A nanobody against ribosomal protein eL27

How does a nanobody hold on to a surface where methionine, leucine and phenylalanine lie beside lysine and arginine? The greasy side chains invite burial, while the charged ones need water or a polar partner. That was the problem posed by this site on the eukaryotic large ribosomal subunit protein eL27.

The target sequence was: MGKFMKPGKVVMVLAGRYAGRKAVIVKNIDDGTADRPYSHALVAGIDRYPRKVTAPMGKKKIAKRSKIKAFVKVYNYNHLMPTRYSVDIPLDKTVVNKDVFRDPALKSKARREAKVKFEERYKTGKNKWFFQKLRF

The starting nanobody was: QWQLVESGGGLVQAGGSLRLSCTASGFTLSKFYMGWYRQTAGNEREWVAFIDRDDDTVYADSVKGRFTISRDNAKNTVYLQMNSLKPEDTAVYYCAAIRFGRRGAVTYWGQGTPVTVSS

Backbone model:
């Protein structure tokens, strides 16, 4: 599992509140830590996906449809399914890291950093698969 | 009753080949992401290969080029063709069926089939 859980790898969440959501690995911890003695990873993911936009749409409608709700969370590798996709979305690691979970304000800032960077990337048209909901 | 049954494991010499099968009953495999995992004693279960509902595949680096996952929806079966086996491939191999829905994900596990690769 560790080799495919590198930063930038896109995964699907298998368990918990965000099961079925796509996320990107921010930090992989293959050998565990004292408090989590198992392989785990910090991910940033998409809770609410942006809606499709087209060239005829006005700027106001495009902005409204391009909004993303992000999440950050730590998962056991067994709760993540690797995909063939990777993204190069630059998340600020001083803002998005494991220490944010000790403080709700830090966690909120981390979610906002992920949201901003995901929305910027979405508007470029790159990484389309990452921004698409799974079909059921 | 929903069930996954693995078969095809056994003892094989290094360099040899095995084909594992996993047959579903009680549900239709075509709606699931299917995967193979393996586990050695005292260690976490690790993924080996996945196949999505459109037959796109992904492999762990340790098995890429040697293992092939495939699916036969008519037989409700997923396969793992394992070639060029090494002693470090020795493990219990588990089939997994993963379905995503509006309310989350469901994972079904088989009971496992042991594979031993002798040097």
């Amino acid at each position: 599992m560790g080799k495919f859980m590198k930063p930038g790898k896109v995964v699907m969440v298998l368990a918990g509140r965000y099961a079925g959501r796509k996320a990107v690995i921010v930090k992989n911890i293959d050998d565990g830590t004292a408090d989590r003695p198992y392989s785990h990873a910090l991910v940033a993911g998409i809770d609410r996906y942006p809606r499709k936009v087209t060239a005829p749409m006005g700027k106001k409608k495009i902005a409204k449809r391009s909004k993303i709700k992000a999440f950050v969370k730590v998962y056991n590798y067994n709760h993540l399914m690797p995909t063939r996709y990777s993204v190069d979305i630059p998340l600020d690691k001083t803002v998005v890291n494991k220490d944010v979970f000790r403080d709700p304000a830090l966690k909120s800032k981390a979610r906002r950093e992920a949201k901003v960077k995901f929305e910027e990337r979405y508007k470029t048209g790159k990484n389309k698969w990452f921004f698409q909901k799974l079909r059921f | 009753q929903w069930q996954l049954v693995e078969s095809g494991g056994g003892l094989v010499q290094a360099g040899g080949s095995l084909r594992l099968s996993c047959t579903a009953s009680g549900f239709t495999l075509s709606k699931f992401y299917m995967g193979w995992y393996r586990q050695t004693a005292g260690n976490e279960r690790e993924w080996v290969a996945f196949i999505d509902r459109d037959d796109d595949t992904v492999y762990a680096d340790s098995v890429k080029g040697r293992f092939t996952i495939s699916r036969d929806n008519a037989k409700n079966t997923v396969y793992l063709q394992m070639n060029s086996l090494k002693p470090e491939d020795t493990a219990v191999y588990y089939c997994a069926a993963i379905r995503f829905g509006r309310r989350g994900a469901v994972t079904y596990w088989g009971q496992g089939t042991p594979v031993t690769v002798s040097s």

Residues are numbered sequentially along each chain, not by an antibody convention. Every structure and effect on binding here was computed, so treat them as plausible guesses rather than measurements.

At the outset, the binder's CDR3 placed F100 in a hydrophobic patch around target M12, L14 and M81. In CDR2, F50 lay against target M81 and P82, and D56 formed a salt bridge with target R84. Each design was made from the best so far, which I'll call the reference.

In the first variant, V58->P in CDR2, the predicted interaction was weakened. Valine had only grazed target P82, T83 and R84, and with proline the binder could not be placed reliably. Proline restricts the backbone, which may have mattered more than those light contacts.

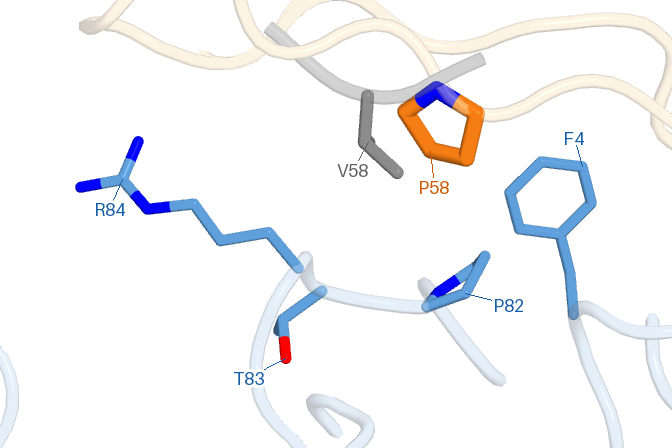
V58->P is shown near target F4, P82, T83 and R84, with the old side chain gray, the new one orange and target residues blue. Each close-up shows one of several predicted models, with close polar atoms joined by dashes; the discussion ignores those that don't recur across predictions.

With R53->K/Y59->F/I98->V/F100->Y, affinity was predicted to fall sharply. Binder R53 had hydrogen-bonded to the backbone of target R135, while I98 and F100 had covered target L14. No dependable complex emerged. A hydroxyl in the hydrophobic patch could have been costly, but no single mutation could be blamed.

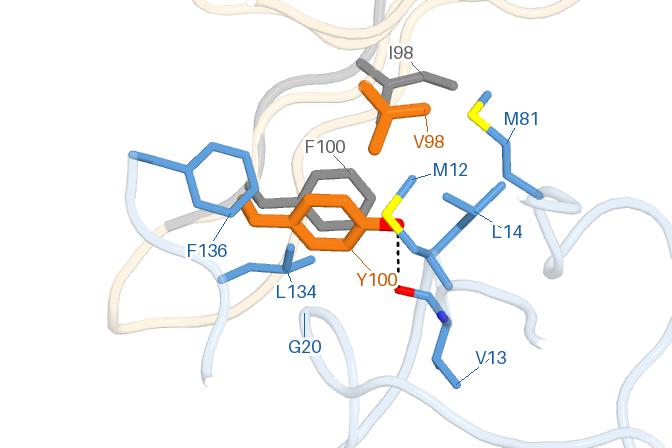
F100->Y and I98->V are shown with target M12, L14, M81, L134 and F136.

Once D55->G was introduced, the modelled interaction strengthened, and this design became the reference. Neither residue at this CDR2 position kept a steady hold on the target, and the only new encounter brought binder R53 near the similarly charged target R135. The contacts did not explain the gain.

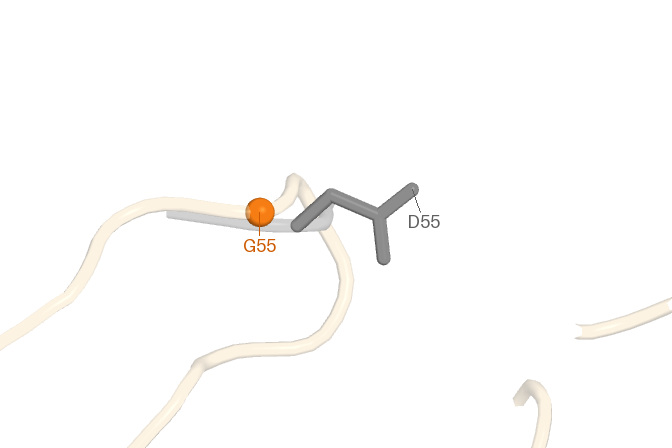
D55->G is shown with no target residue near enough to draw.

The computed effect of V58->P on this new reference was strongly detrimental. Valine had now been resting against target F4 and T83, and proline again left the binding mode uncertain.

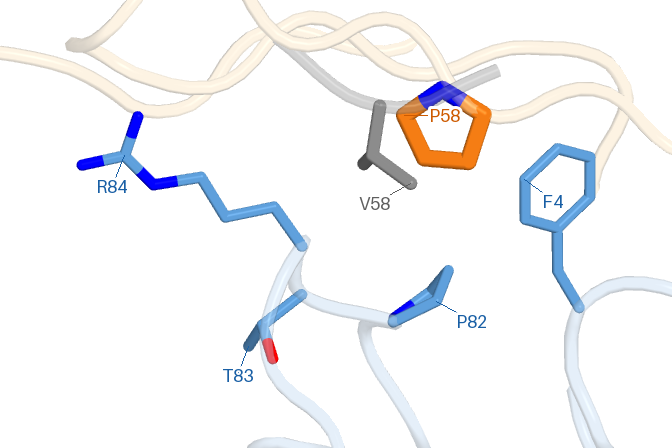
V58->P is shown beside target F4, P82, T83 and R84.

When D56->Y/F100->L/G101->V/R102->I was applied, binding was expected to weaken greatly. The mutations removed the acid paired with target R84 and the ring in the hydrophobic patch, and altered two CDR3 residues that skimmed target F136. Without a trustworthy structure, their effects could not be separated.

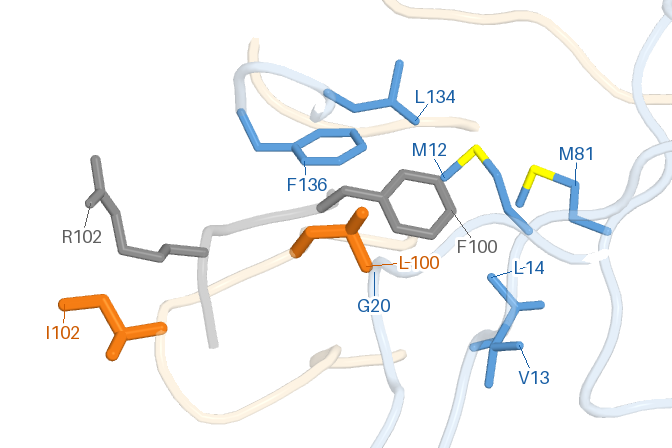
F100->L and R102->I are shown with target M12, L14, M81, L134 and F136.

In the F50->W/Y59->K/F100->L/G101->I variant, the predicted interaction was much weaker. Binder W50 added contact with target T83 and a hydrogen bond to the backbone of P82. But L100 reached only target G20 and L134, giving up M12, L14, M81 and F136. Leucine may have been too small for the patch, though it was never tested alone.

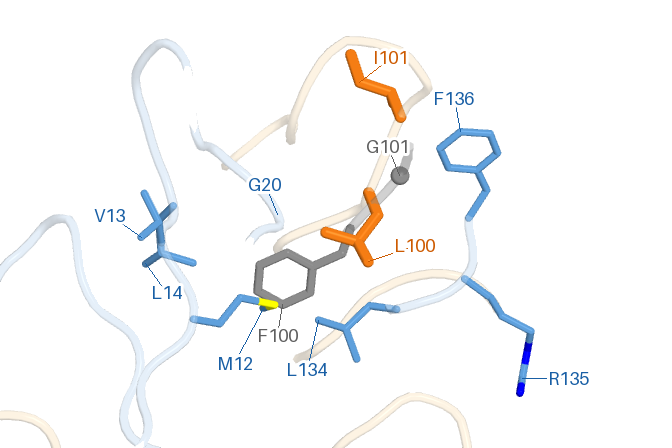
F100->L and G101->I are shown with target M12, L14, G20, L134 and F136.

With D56->W, predicted affinity increased, giving a new reference. Tryptophan surrendered the salt bridge but lay against target T83 and R84, and binder D52 took over the pairing with R84. Framework E44 also gained a hydrogen bond to target N76. The arginine could apparently have both a ring to lean on and an acid nearby.

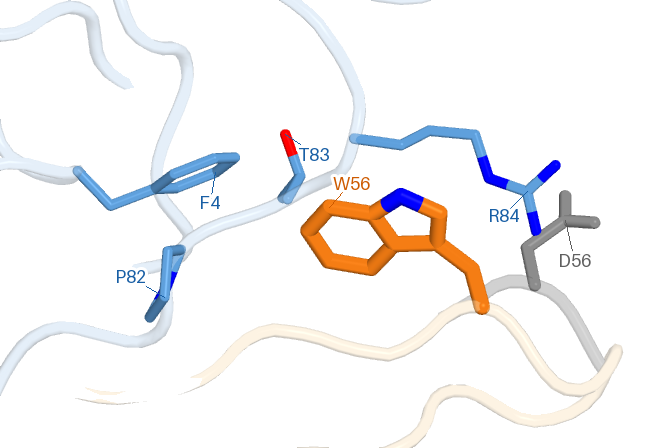
D56->W is shown with target F4, P82, T83 and R84.

Once D54->E was introduced, the modelled interaction persisted almost unaltered, and the reference stayed. The longer CDR2 side chain turned a glancing contact with target R84 into a salt bridge. Perhaps a second acid had little to offer an arginine that already had a partner.

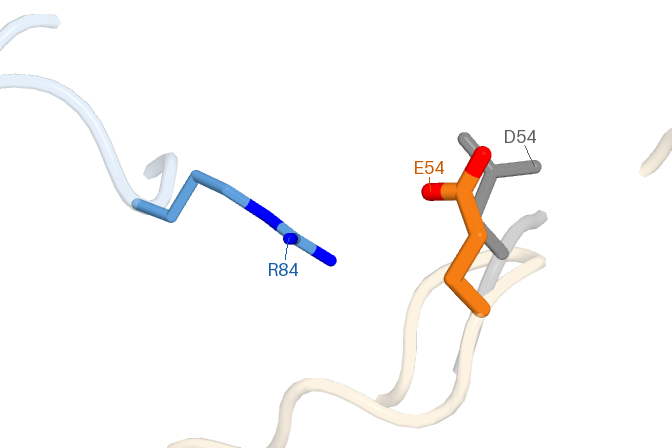
D54->E is shown beside target R84.

The computed effect of R102->S was roughly neutral, and it was not kept. Arginine had rested on target F136, whereas serine made no lasting contact, suggesting that this CDR3 contact contributed little.

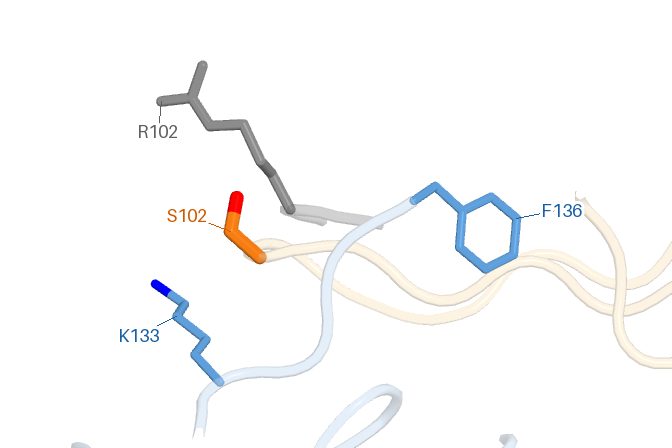
R102->S is shown with target K133 and F136.

When A105->L was applied, binding was expected to weaken markedly. Alanine had touched target L14, and leucine extended to A19 and G20 as well. However, binder I98 and F100 both lost target L14, so the larger side chain may have crowded its CDR3 neighbours off the patch.

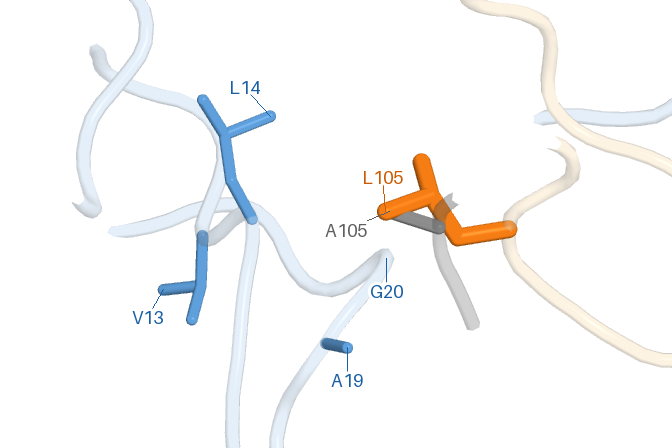
A105->L is shown with target V13, L14, A19 and G20.

In the W56->Y/V58->P/A105->V/T107->I variant, the predicted interaction was greatly strengthened, and all four mutations entered the reference. Y56 retained target T83 and R84, reached F4, and hydrogen-bonded to target K9 and the backbone of T83. P58 kept target F4 and added P82. In CDR3, V105 added target A19 without displacing binder F100 from target L14, which I107 now brushed. Binder Y59 and W47 also settled against target F4 and M5, respectively.

No mutation could take sole credit. But notice that proline had twice been unfavorable with aspartate at binder position 56, so its value seemed to depend on its neighbours.

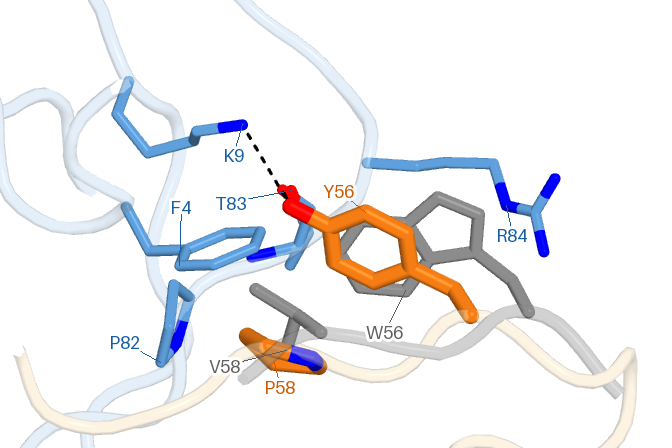
W56->Y and V58->P are shown with target F4, K9, P82, T83 and R84.

With G101->W, predicted affinity stayed about level, and the reference stood. Like glycine, tryptophan merely skimmed target F136, so the added bulk in CDR3 found nothing new to hold.

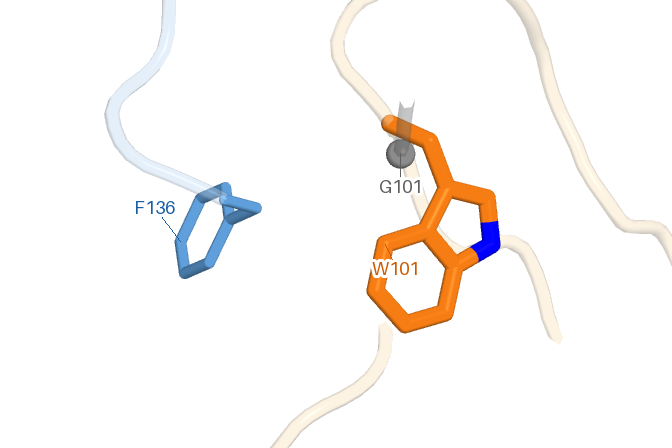
G101->W is shown beside target F136.

Once Y56->D was introduced, the modelled interaction weakened severely. Aspartate restored its salt bridge with target R84, but lost the ring's contacts with F4 and T83 and its hydrogen bonds. Binder D52 also let go of target R84, and binder W47 of target M5 and N78. This single mutation showed that tyrosine mattered here, probably by supplying a flat surface and hydrogen bonding together.

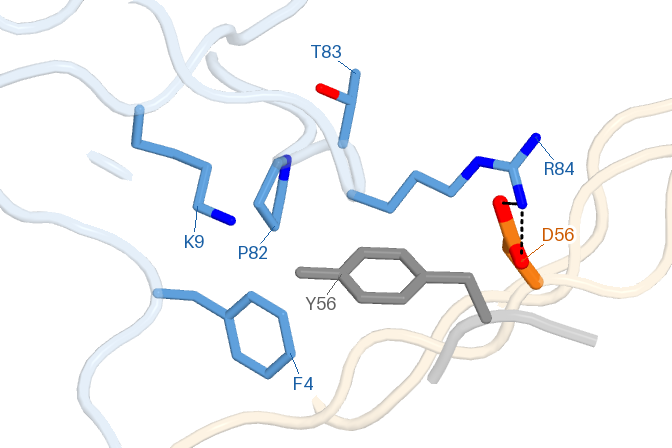
Y56->D is shown with target F4, K9, P82, T83 and R84.

The computed effect of Y33->W in CDR1 was about neutral, so tyrosine remained. The larger ring kept target M81 and also reached L134, but that extra contact brought no evident benefit.

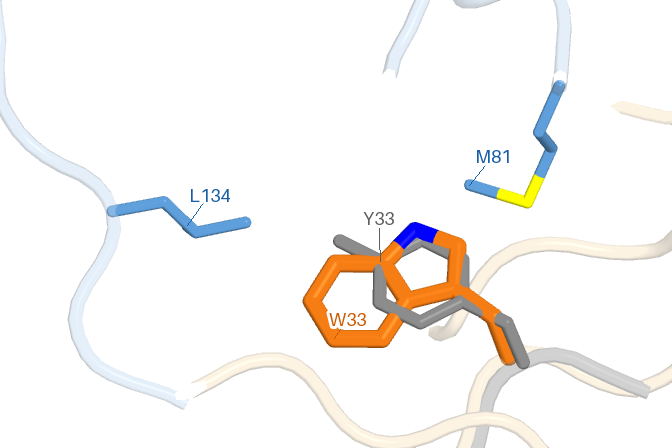
Y33->W is shown with target M81 and L134.

When P58->R/Y59->V/F100->L/G104->A was applied, binding was expected to weaken drastically. Binder P58 and Y59 had covered target F4, and binder F100 had filled the hydrophobic patch, with G104 at its edge. No reliable arrangement was found, plausibly because both regions were disturbed at once.

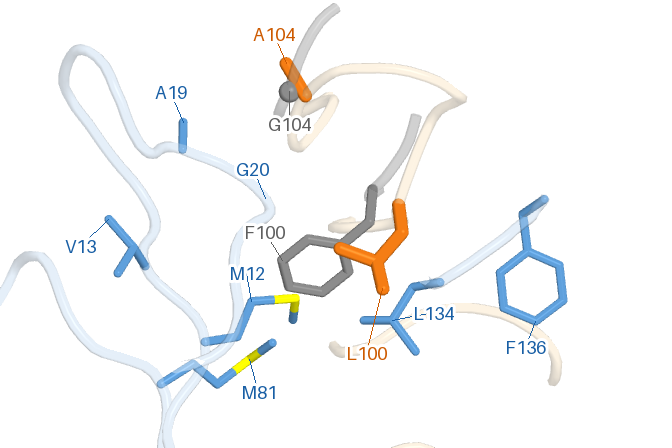
F100->L and G104->A are shown with target M12, A19, G20, M81 and L134.

In the Y59->L variant, the predicted interaction was essentially preserved, and the reference was unchanged. Leucine touched target F4 more lightly than tyrosine had. Binder Y56 and P58 may have covered that ring well enough already.

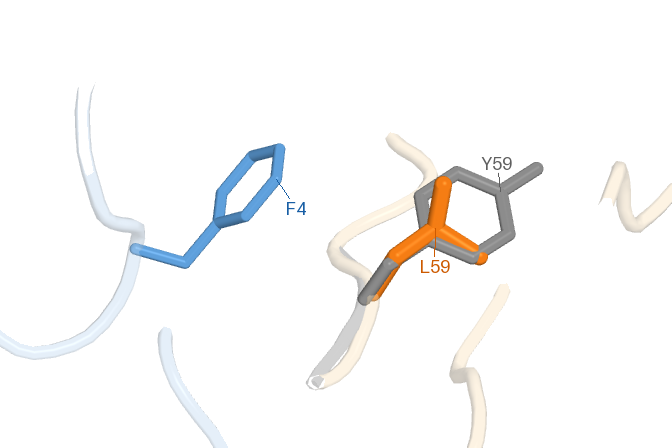
Y59->L is shown beside target F4.

With D54->G/Y56->D/P58->V/V106->T, predicted affinity dropped steeply, and the binder shifted on the target. D56 paired with target R84, and V58 lay against target T83 and R84, so neither position held target F4 any longer. Binder G54 and T106 made no stable contact. Y56->D had been very costly alone and was the likeliest cause, and restoring valine at 58 in this combination did not rescue it.

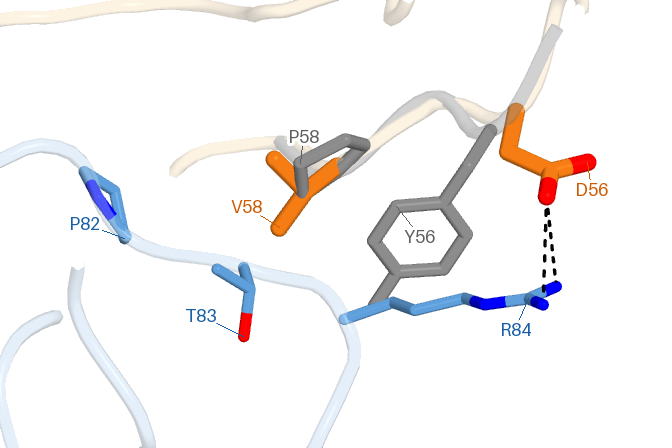
Y56->D and P58->V are shown with target P82, T83 and R84, with the old binder laid onto the new pose.

The best design overall was therefore the one produced by W56->Y/V58->P/A105->V/T107->I. Relative to the start it carried D55->G/D56->Y/V58->P/A105->V/T107->I, and it was predicted to bind far better, with a confidently modelled interface.

Its sequence was: QWQLVESGGGLVQAGGSLRLSCTASGFTLSKFYMGWYRQTAGNEREWVAFIDRDGYTPYADSVKGRFTISRDNAKNTVYLQMNSLKPEDTAVYYCAAIRFGRRGVVIYWGQGTPVTVSS

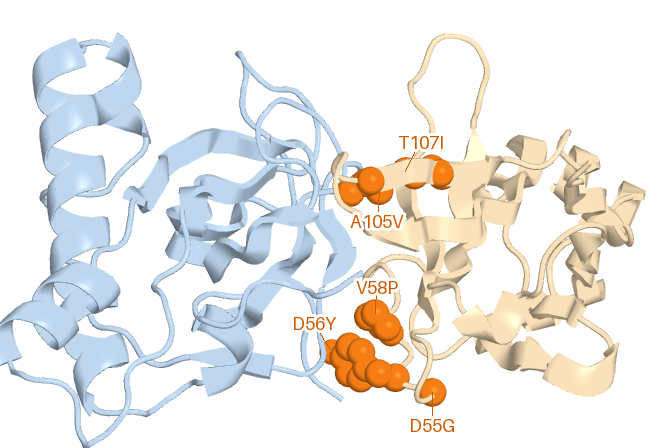
The whole final complex is shown with the target pale blue, the binder pale orange and the side chains that differ from the start as orange spheres.

So what did this target want from a binder? In CDR2, the predictions favored an aromatic residue at 56, with tyrosine spanning target F4, T83 and R84 and hydrogen-bonding to K9, while binder D52 answered the arginine's charge. They favored glycine at 55, and proline at 58 only in the company of Y56 and its accompanying mutations. Binder F50 covered target M81 and P82, and framework R45, W47 and K64 extended the interface to target N78 and the amino terminus.

In CDR3, the predictions favored keeping phenylalanine at 100 and a small hydrophobic residue, alanine or valine, at 105. Every design that replaced F100 fared far worse, although each carried other mutations too. Single changes at binder positions 33, 54, 59, 101 and 102 made little difference. What the predictions argued against was leucine at 105, giving up the ring at 100, and trading the ring at 56 for a salt bridge.